A binder for this site has to satisfy several kinds of chemistry at once. The target, an OmpR/PhoB-type domain-containing protein, presents strands and loops where aromatic rings sit among small polar groups and charges. Covering the rings is generally favorable, but any polar group stripped of its water needs a new partner.

The target sequence is: MLSNFPFVSGANVTVYPESHELLIAGKSVHCTPALFRLLTVLLKNYCATVSYNSLLDVGDRPLLAREQNLLKVQISYLRRLLKNSRAQLEIKNVYDTGYQARPRR

The starting binder is a 112-residue nanobody: EVQLVESGGGLVQAGGSLRLSCVASGITIRGRQFAWYRQPPGNERDWVATIAPRKAEYADSVKGRFTVSRDNAKNTLYLQMNSLEPEDTATYYCWDPEHRIWGQGTLVTVSS

In silico complex, binder last:
Amino acid sequence: MLSNFPFVSGANVTVYPESHELLIAGKSVHCTPALFRLLTVLLKNYCATVSYNSLLDVGDRPLLAREQNLLKVQISYLRRLLKNSRAQLEIKNVYDTGYQARPRR
Amino acid sequence: EVQLVESGGGLVQAGGSLRLSCVASGITIRGRQFAWYRQPPGNERDWVATIAPRKAEYADSVKGRFTVSRDNAKNTLYLQMNSLEPEDTATYYCWDPEHRIWGQGTLVTVSS
């Protein structure tokens, strides 16, 4: 049977979910499992907003303060990884809704 | 076996145009995503454009000058390059992220 697409990409960033590989600008980039999952979800929804709850993989309920802080920290690390690897991708906060991966302006 | 073969590169004067082709074999391009990259002499490979079934995306340096397209019947991807500049001099590659296959590349030289 045909599997799901073996990759997801946006701009010069590609993830391979089955092998947990990340390529940016044609080069392998090391990525922690937590950041890899976050980036994968954002790229699967490239140019669309992913809610805070969906990014944390929690139910439809108000987030706890520690959950909000965790997500902000994870996004900060993800942004640093992307910048350091010359990704042509940005992670944009969509006010009171979630985050979106989109092409860097 | 999946193969991508680029062609259409050559020498062109600044301000000129070229159309590059990427012929796929071993797969059909219909419904699939591909990308164009380029490697300037002595530099790293840079992303140029992506073509997906319903949209195209371009690097800032080529927006408005380059256009990607596909012909599913010929199993071929195209890169139309207009208003070429010396900085566009590079070997151009098509890329299949699904199979992780690069073409062999086609050289574009833009003289001033």

All structures and binding effects described here are computed, and none has been measured. Residues are numbered sequentially along each chain, without an antibody numbering scheme.

In the starting model, the binder's CDR3 loop meets target Pro6, Phe7, Tyr16 and Glu21. CDR1 reaches target Ser9, and CDR2 reaches Ala11, Tyr46 and Pro103. From the binder's framework, Trp47 rests against target Ala11 and Asn12, while Glu44 pairs with target Lys27. Each variant carries a script-chosen mutation in the parent sequence, meaning the best binder so far.

Q: If we swap in Thr50→Tyr, does the binder hold onto the target any differently?

A: Yes, its predicted hold is far weaker. Binder Thr50, in CDR2, only grazes target Ala11, and with tyrosine there the complex cannot be modelled reliably. A large ring may simply need more room than this spot offers.

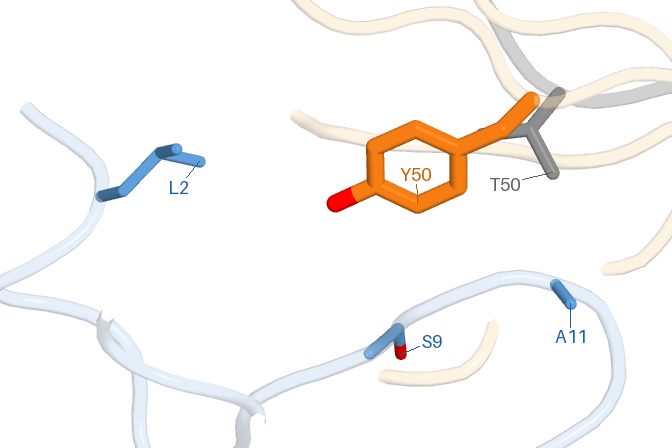
Thr50→Tyr, with the old side chain in gray, the new one in orange, and target Leu2, Ser9 and Ala11 in blue. Only one of the repeated predictions is pictured each time, with dashes for its possible hydrogen bonds; only those that persist from model to model count as bonds in the text.

Q: Does Arg100→Leu strengthen or weaken the complex?

A: It weakens the predicted complex greatly. In CDR3, Arg100 lies against target Tyr16 and forms a salt bridge with target Glu21. Leucine is shorter and has no charge to offer that acid. This is a likely cause, though the variant's placement is too uncertain to confirm it.

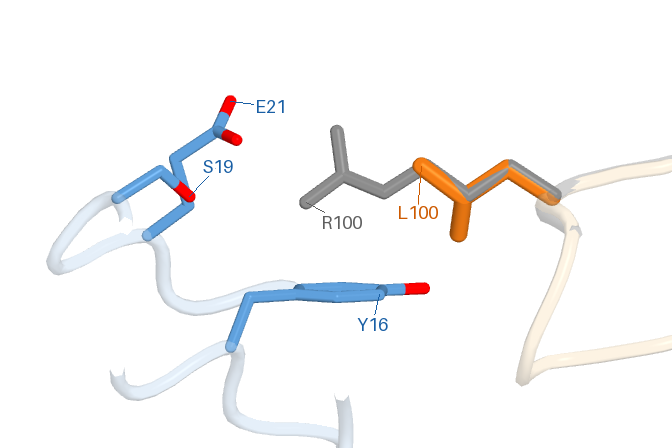
Arg100→Leu, overlaid on the parent's pose, with target Tyr16, Ser19 and Glu21.

Q: True or false: Thr50→Ile would boost the binder's affinity.

A: False; predicted affinity goes down. Isoleucine keeps threonine's branched shape but is larger and lacks the hydroxyl. No dependable binding arrangement emerges, so crowding near target Ala11 and lost polarity both remain possible explanations.

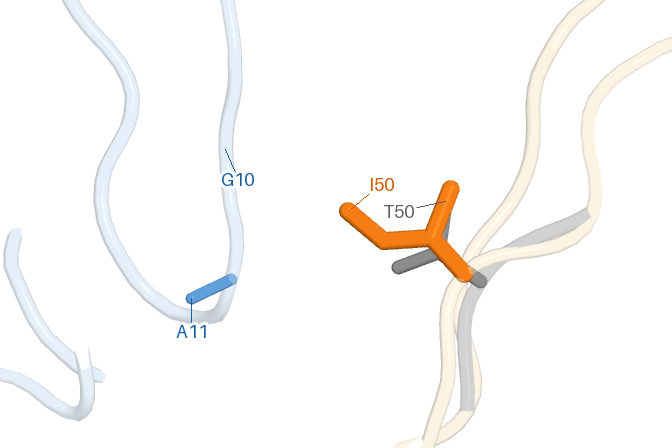
Thr50→Ile beside target Gly10 and Ala11.

Q: Does Pro97→Arg raise, lower or preserve binding?

A: It lowers predicted binding sharply. The ring of binder Pro97, in CDR3, sits against target Phe7, while its backbone hydrogen-bonds to target Tyr16. The arginine variant cannot be placed with confidence. Proline restricts the backbone, and that stiffness may keep the loop lined up with these partners.

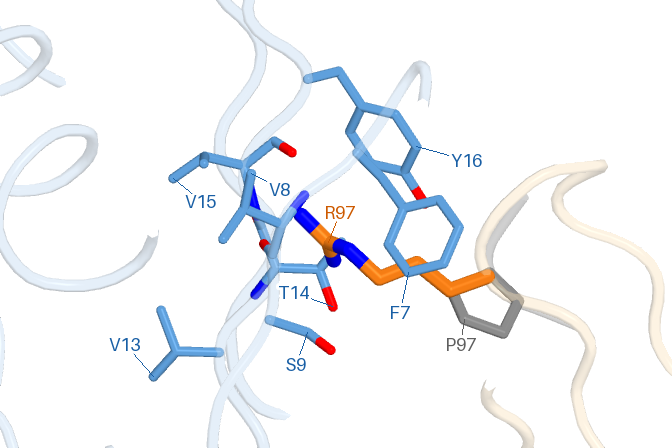
Pro97→Arg, overlaid on the parent's pose, with target residues including Phe7, Ser9, Thr14 and Tyr16.

Q: With Pro97→Lys, does the binder's grip change?

A: Yes, it is predicted to loosen a great deal, again without a trustworthy structure. Like arginine, lysine puts a long, flexible, charged chain where a compact nonpolar ring meets target Phe7. Either the new charge or the loss of proline's shape could be responsible. The starting design remains the parent sequence.

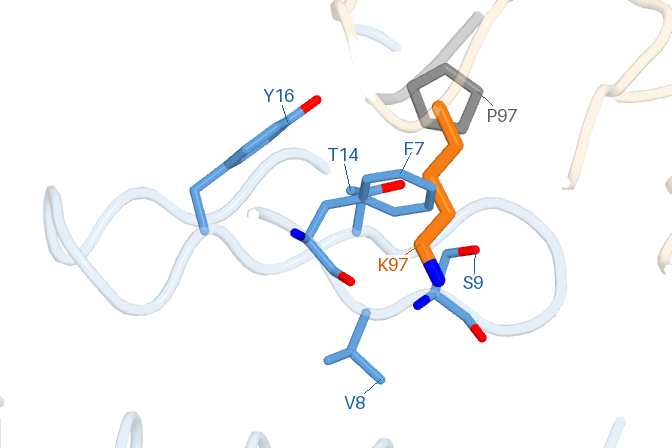
Pro97→Lys, overlaid on the parent's pose, with target Phe7, Val8, Ser9, Thr14 and Tyr16.

Q: Is the complex stronger or weaker with Gln33→Phe?

A: Stronger, by prediction. Binder Gln33, in CDR1, hydrogen-bonds to target Ser9. Phenylalanine gives up that bond but nestles against target Phe5, Phe7 and Ser9, and binder Pro53 gains contact with Phe5 as well. Covering this aromatic patch appears to be worth more than the hydrogen bond. Phe33 joins the parent sequence.

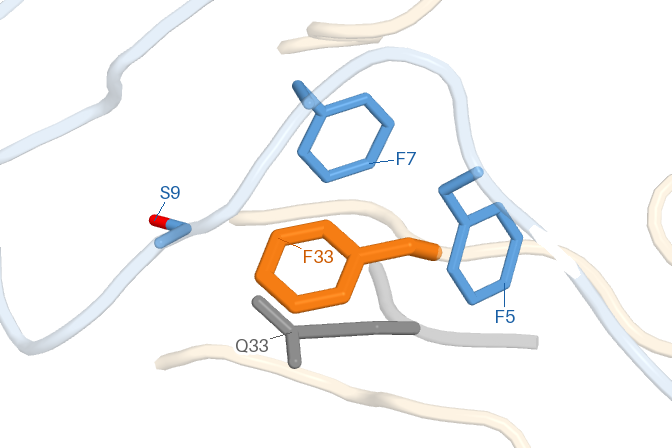
Gln33→Phe with target Phe5, Phe7 and Ser9.

Q: True or false: Glu98→Tyr would increase affinity.

A: False; computed affinity falls. Glu98, in CDR3, leans on target Pro6 and Phe7, whereas tyrosine keeps only Phe7. Elsewhere, binder Pro53 loses target Phe5 and binder Trp95 loses target Leu23. The bulkier ring may nudge the whole binder, so an aromatic patch does not necessarily welcome another aromatic neighbor.

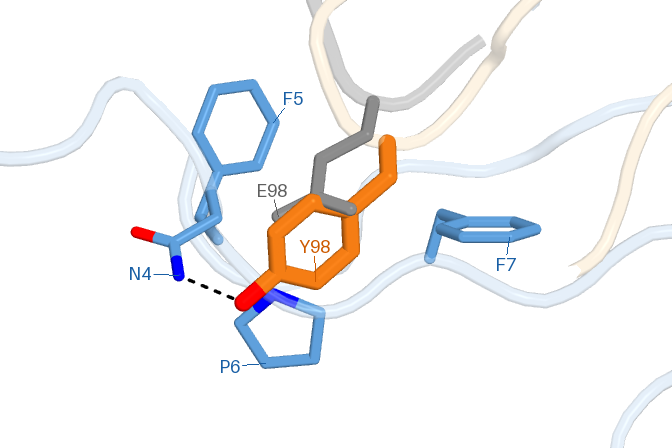
Glu98→Tyr with target Asn4, Phe5, Pro6 and Phe7.

Q: Is binding raised, lowered or preserved by Glu57→Ile?

A: Predicted binding is lowered by a wide margin. Glu57, in CDR2, lies along target Tyr46 and hydrogen-bonds to it and to the backbone of target Ala11. Isoleucine's side chain cannot form such bonds, which may be why no convincing complex appears.

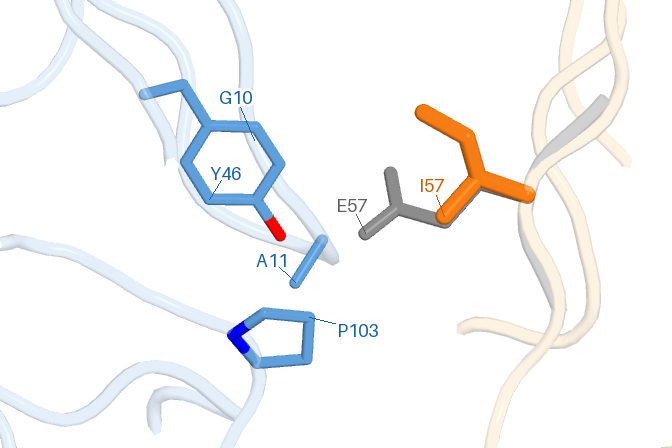
Glu57→Ile, overlaid on the parent's pose, with target Gly10, Ala11, Tyr46 and Pro103.

Q: If we swap in Phe33→Asn, does the binder hold on differently?

A: Yes, it loses much of its modelled hold, and its position on the target becomes uncertain. Small, polar asparagine is probably a poor substitute for a ring spanning target Phe5, Phe7 and Ser9.

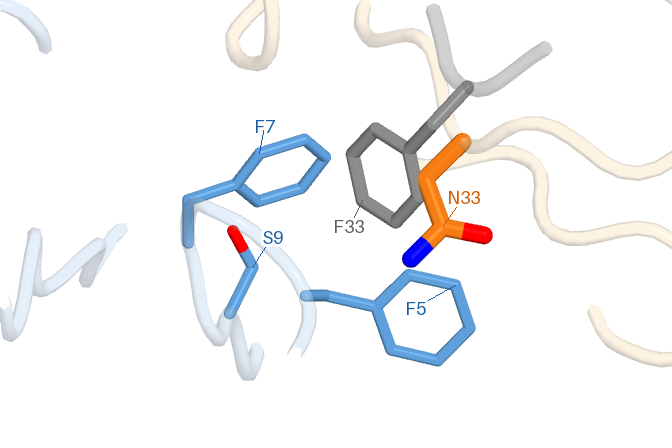
Phe33→Asn with target Phe5, Phe7 and Ser9.

Q: Does Arg32→Gly strengthen or weaken the complex?

A: It strengthens the predicted complex greatly. The contacts do not explain this, since either residue at this CDR1 position only brushes target Phe5. Glycine allows backbone shapes that other residues resist, so it might help the loop seat neighboring Phe33. Gly32 is carried forward alongside Phe33.

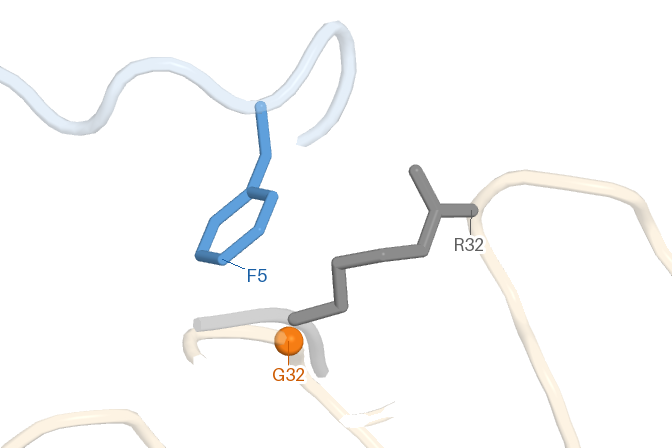
Arg32→Gly near target Phe5.

Q: True or false: Phe33→Met would boost affinity.

A: False; expected affinity drops. Methionine still reaches target Phe5 and Phe7 but lets go of Ser9, and a new contact between binder Glu44 and target Arg86 does not make up the difference. A flexible hydrophobic chain seems to cover this patch less well than a flat ring.

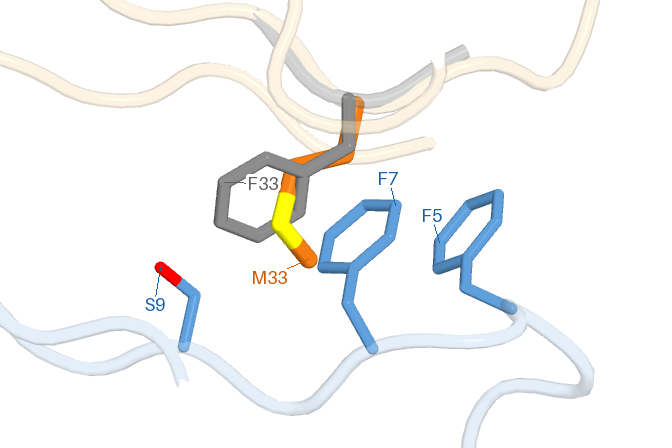
Phe33→Met with target Phe5, Phe7 and Ser9.

Q: Does Glu57→Asp raise, lower or preserve binding?

A: It raises predicted binding. In the current parent, Glu57 rests against target Tyr46 and hydrogen-bonds to it, but no longer bonds to Ala11. Aspartate sheds the packing while keeping the charge and the Tyr46 bond. Being a carbon shorter, it may give up less freedom to make that bond. Asp57 joins Gly32 and Phe33 in the parent sequence.

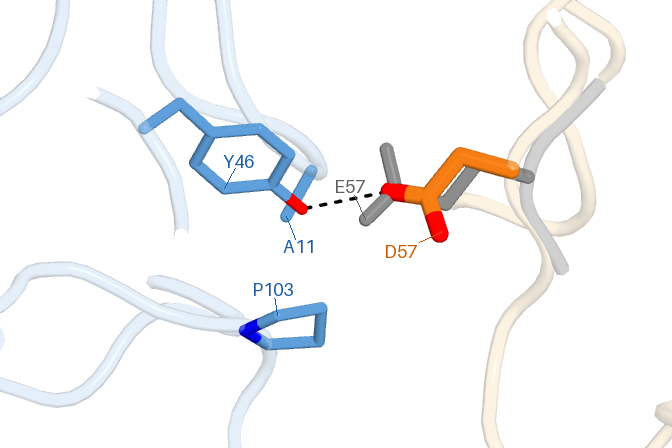
Glu57→Asp with target Ala11, Tyr46 and Pro103.

Q: Does Asp57→Ser change how well the binder holds on?

A: Yes, the predicted hold is much poorer, and the variant has no reliable placement. Serine can form hydrogen bonds, but it is neutral and shorter still. Together with the isoleucine result, this suggests that a carboxylate is the preferred partner for target Tyr46.

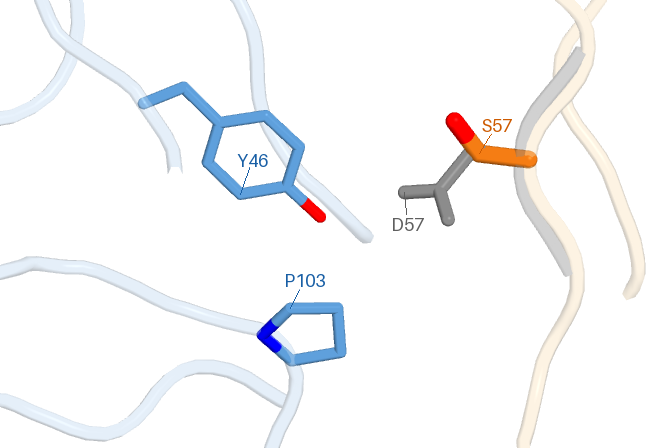
Asp57→Ser, overlaid on the parent's pose, with target Tyr46 and Pro103.

Q: Does Gly31→Ala make the complex stronger or weaker?

A: Neither; its predicted strength stays about the same. Both residues at this CDR1 position make only glancing contact with target Phe5, so the extra methyl group seems to matter little. The parent sequence keeps Gly31.

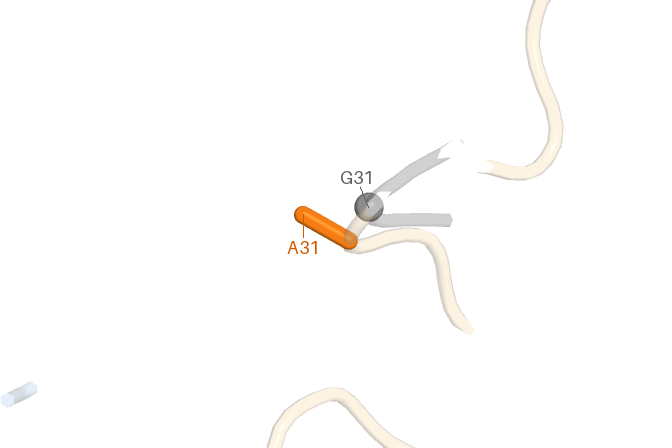
A close-up of Gly31→Ala, with no target residue near enough to be drawn.

Q: True or false: Phe33→Val would improve affinity.

A: False; predicted affinity falls steeply. Valine keeps target Phe7 but misses Phe5 and Ser9, and the effects spread. Binder Pro53 leaves target Phe5, binder Tyr37 leaves target Asn12, and binder Trp47 loses its backbone hydrogen bond to target Gln88. In exchange, binder Thr50 and Asp57 bond to the backbone of target Ala11, and binder Lys55 meets target Tyr46. These new contacts probably reflect a shift into a poorer fit.

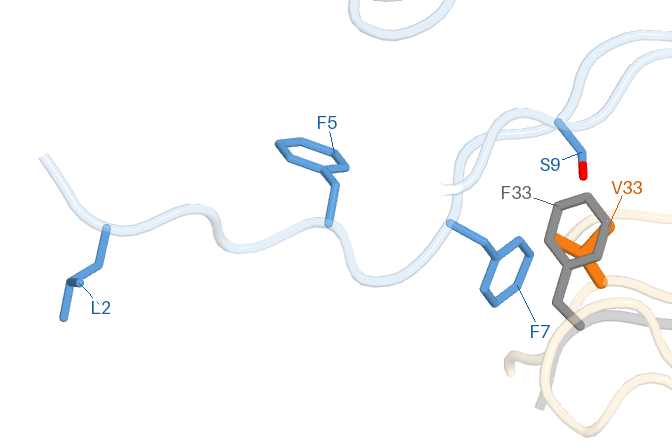
Phe33→Val with target Leu2, Phe5, Phe7 and Ser9.

Q: Is binding raised, lowered or preserved by Thr50→Leu?

A: It is lowered severely in the prediction. Leucine, like threonine, hardly reaches target Ala11, so the local contacts say little. However, binder Trp47 no longer rests against target Gln88, hinting that extra bulk at position 50 disturbs the nearby framework contact.

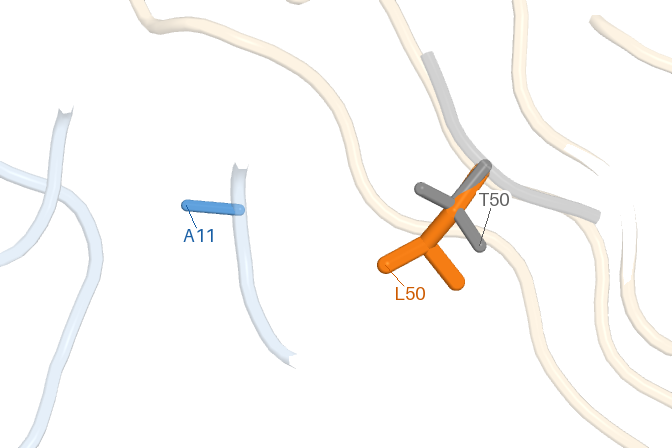
Thr50→Leu beside target Ala11.

The best design overall is Arg32→Gly + Gln33→Phe + Glu57→Asp. It is predicted to bind far better than the starting nanobody, and its interface is modelled with confidence.

Its sequence is: EVQLVESGGGLVQAGGSLRLSCVASGITIRGGFFAWYRQPPGNERDWVATIAPRKADYADSVKGRFTVSRDNAKNTLYLQMNSLEPEDTATYYCWDPEHRIWGQGTLVTVSS

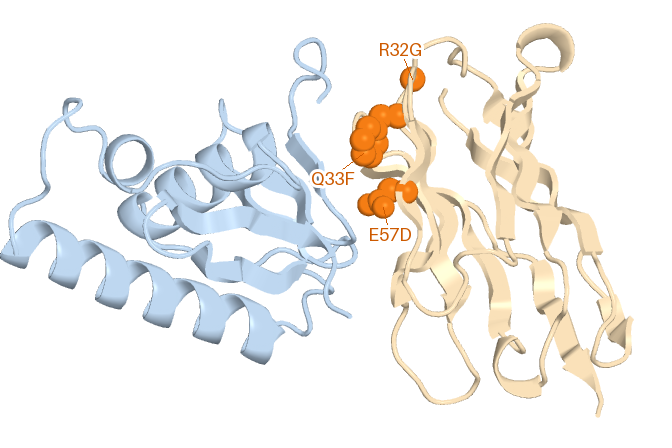
The whole final complex, with the target in pale blue, the binder in pale orange, and Arg32→Gly + Gln33→Phe + Glu57→Asp marked by orange spheres.

The predictions favor a binder that covers the target's aromatic patch. At binder position 33, phenylalanine does this best, spanning target Phe5, Phe7 and Ser9 with help from binder Pro53. Glutamine and methionine fall short, and asparagine and valine fall far short. Next door, glycine is strongly favored over arginine at 32, for reasons the contacts leave open, while 31 accepts glycine or alanine.

Around that patch, the models favor well-placed charges and a proline in CDR3. Binder position 57 calls for an acid facing target Tyr46, preferably aspartate. CDR3 does best keeping Pro97 against target Phe7 and Tyr16, Glu98 against target Pro6 and Phe7, and Arg100 against target Tyr16 and Glu21. The binder's Tyr37, Glu44, Trp47 and Trp95 complete the interface, though no variant tests them.

The changes to avoid, by these predictions, are larger side chains in place of binder Thr50, long positive ones at 97, tyrosine at 98, and uncharged replacements at 57 or 100. Added hydrophobic surface pays off at position 33, facing the target's phenylalanines, and at none of the other positions where it is tried.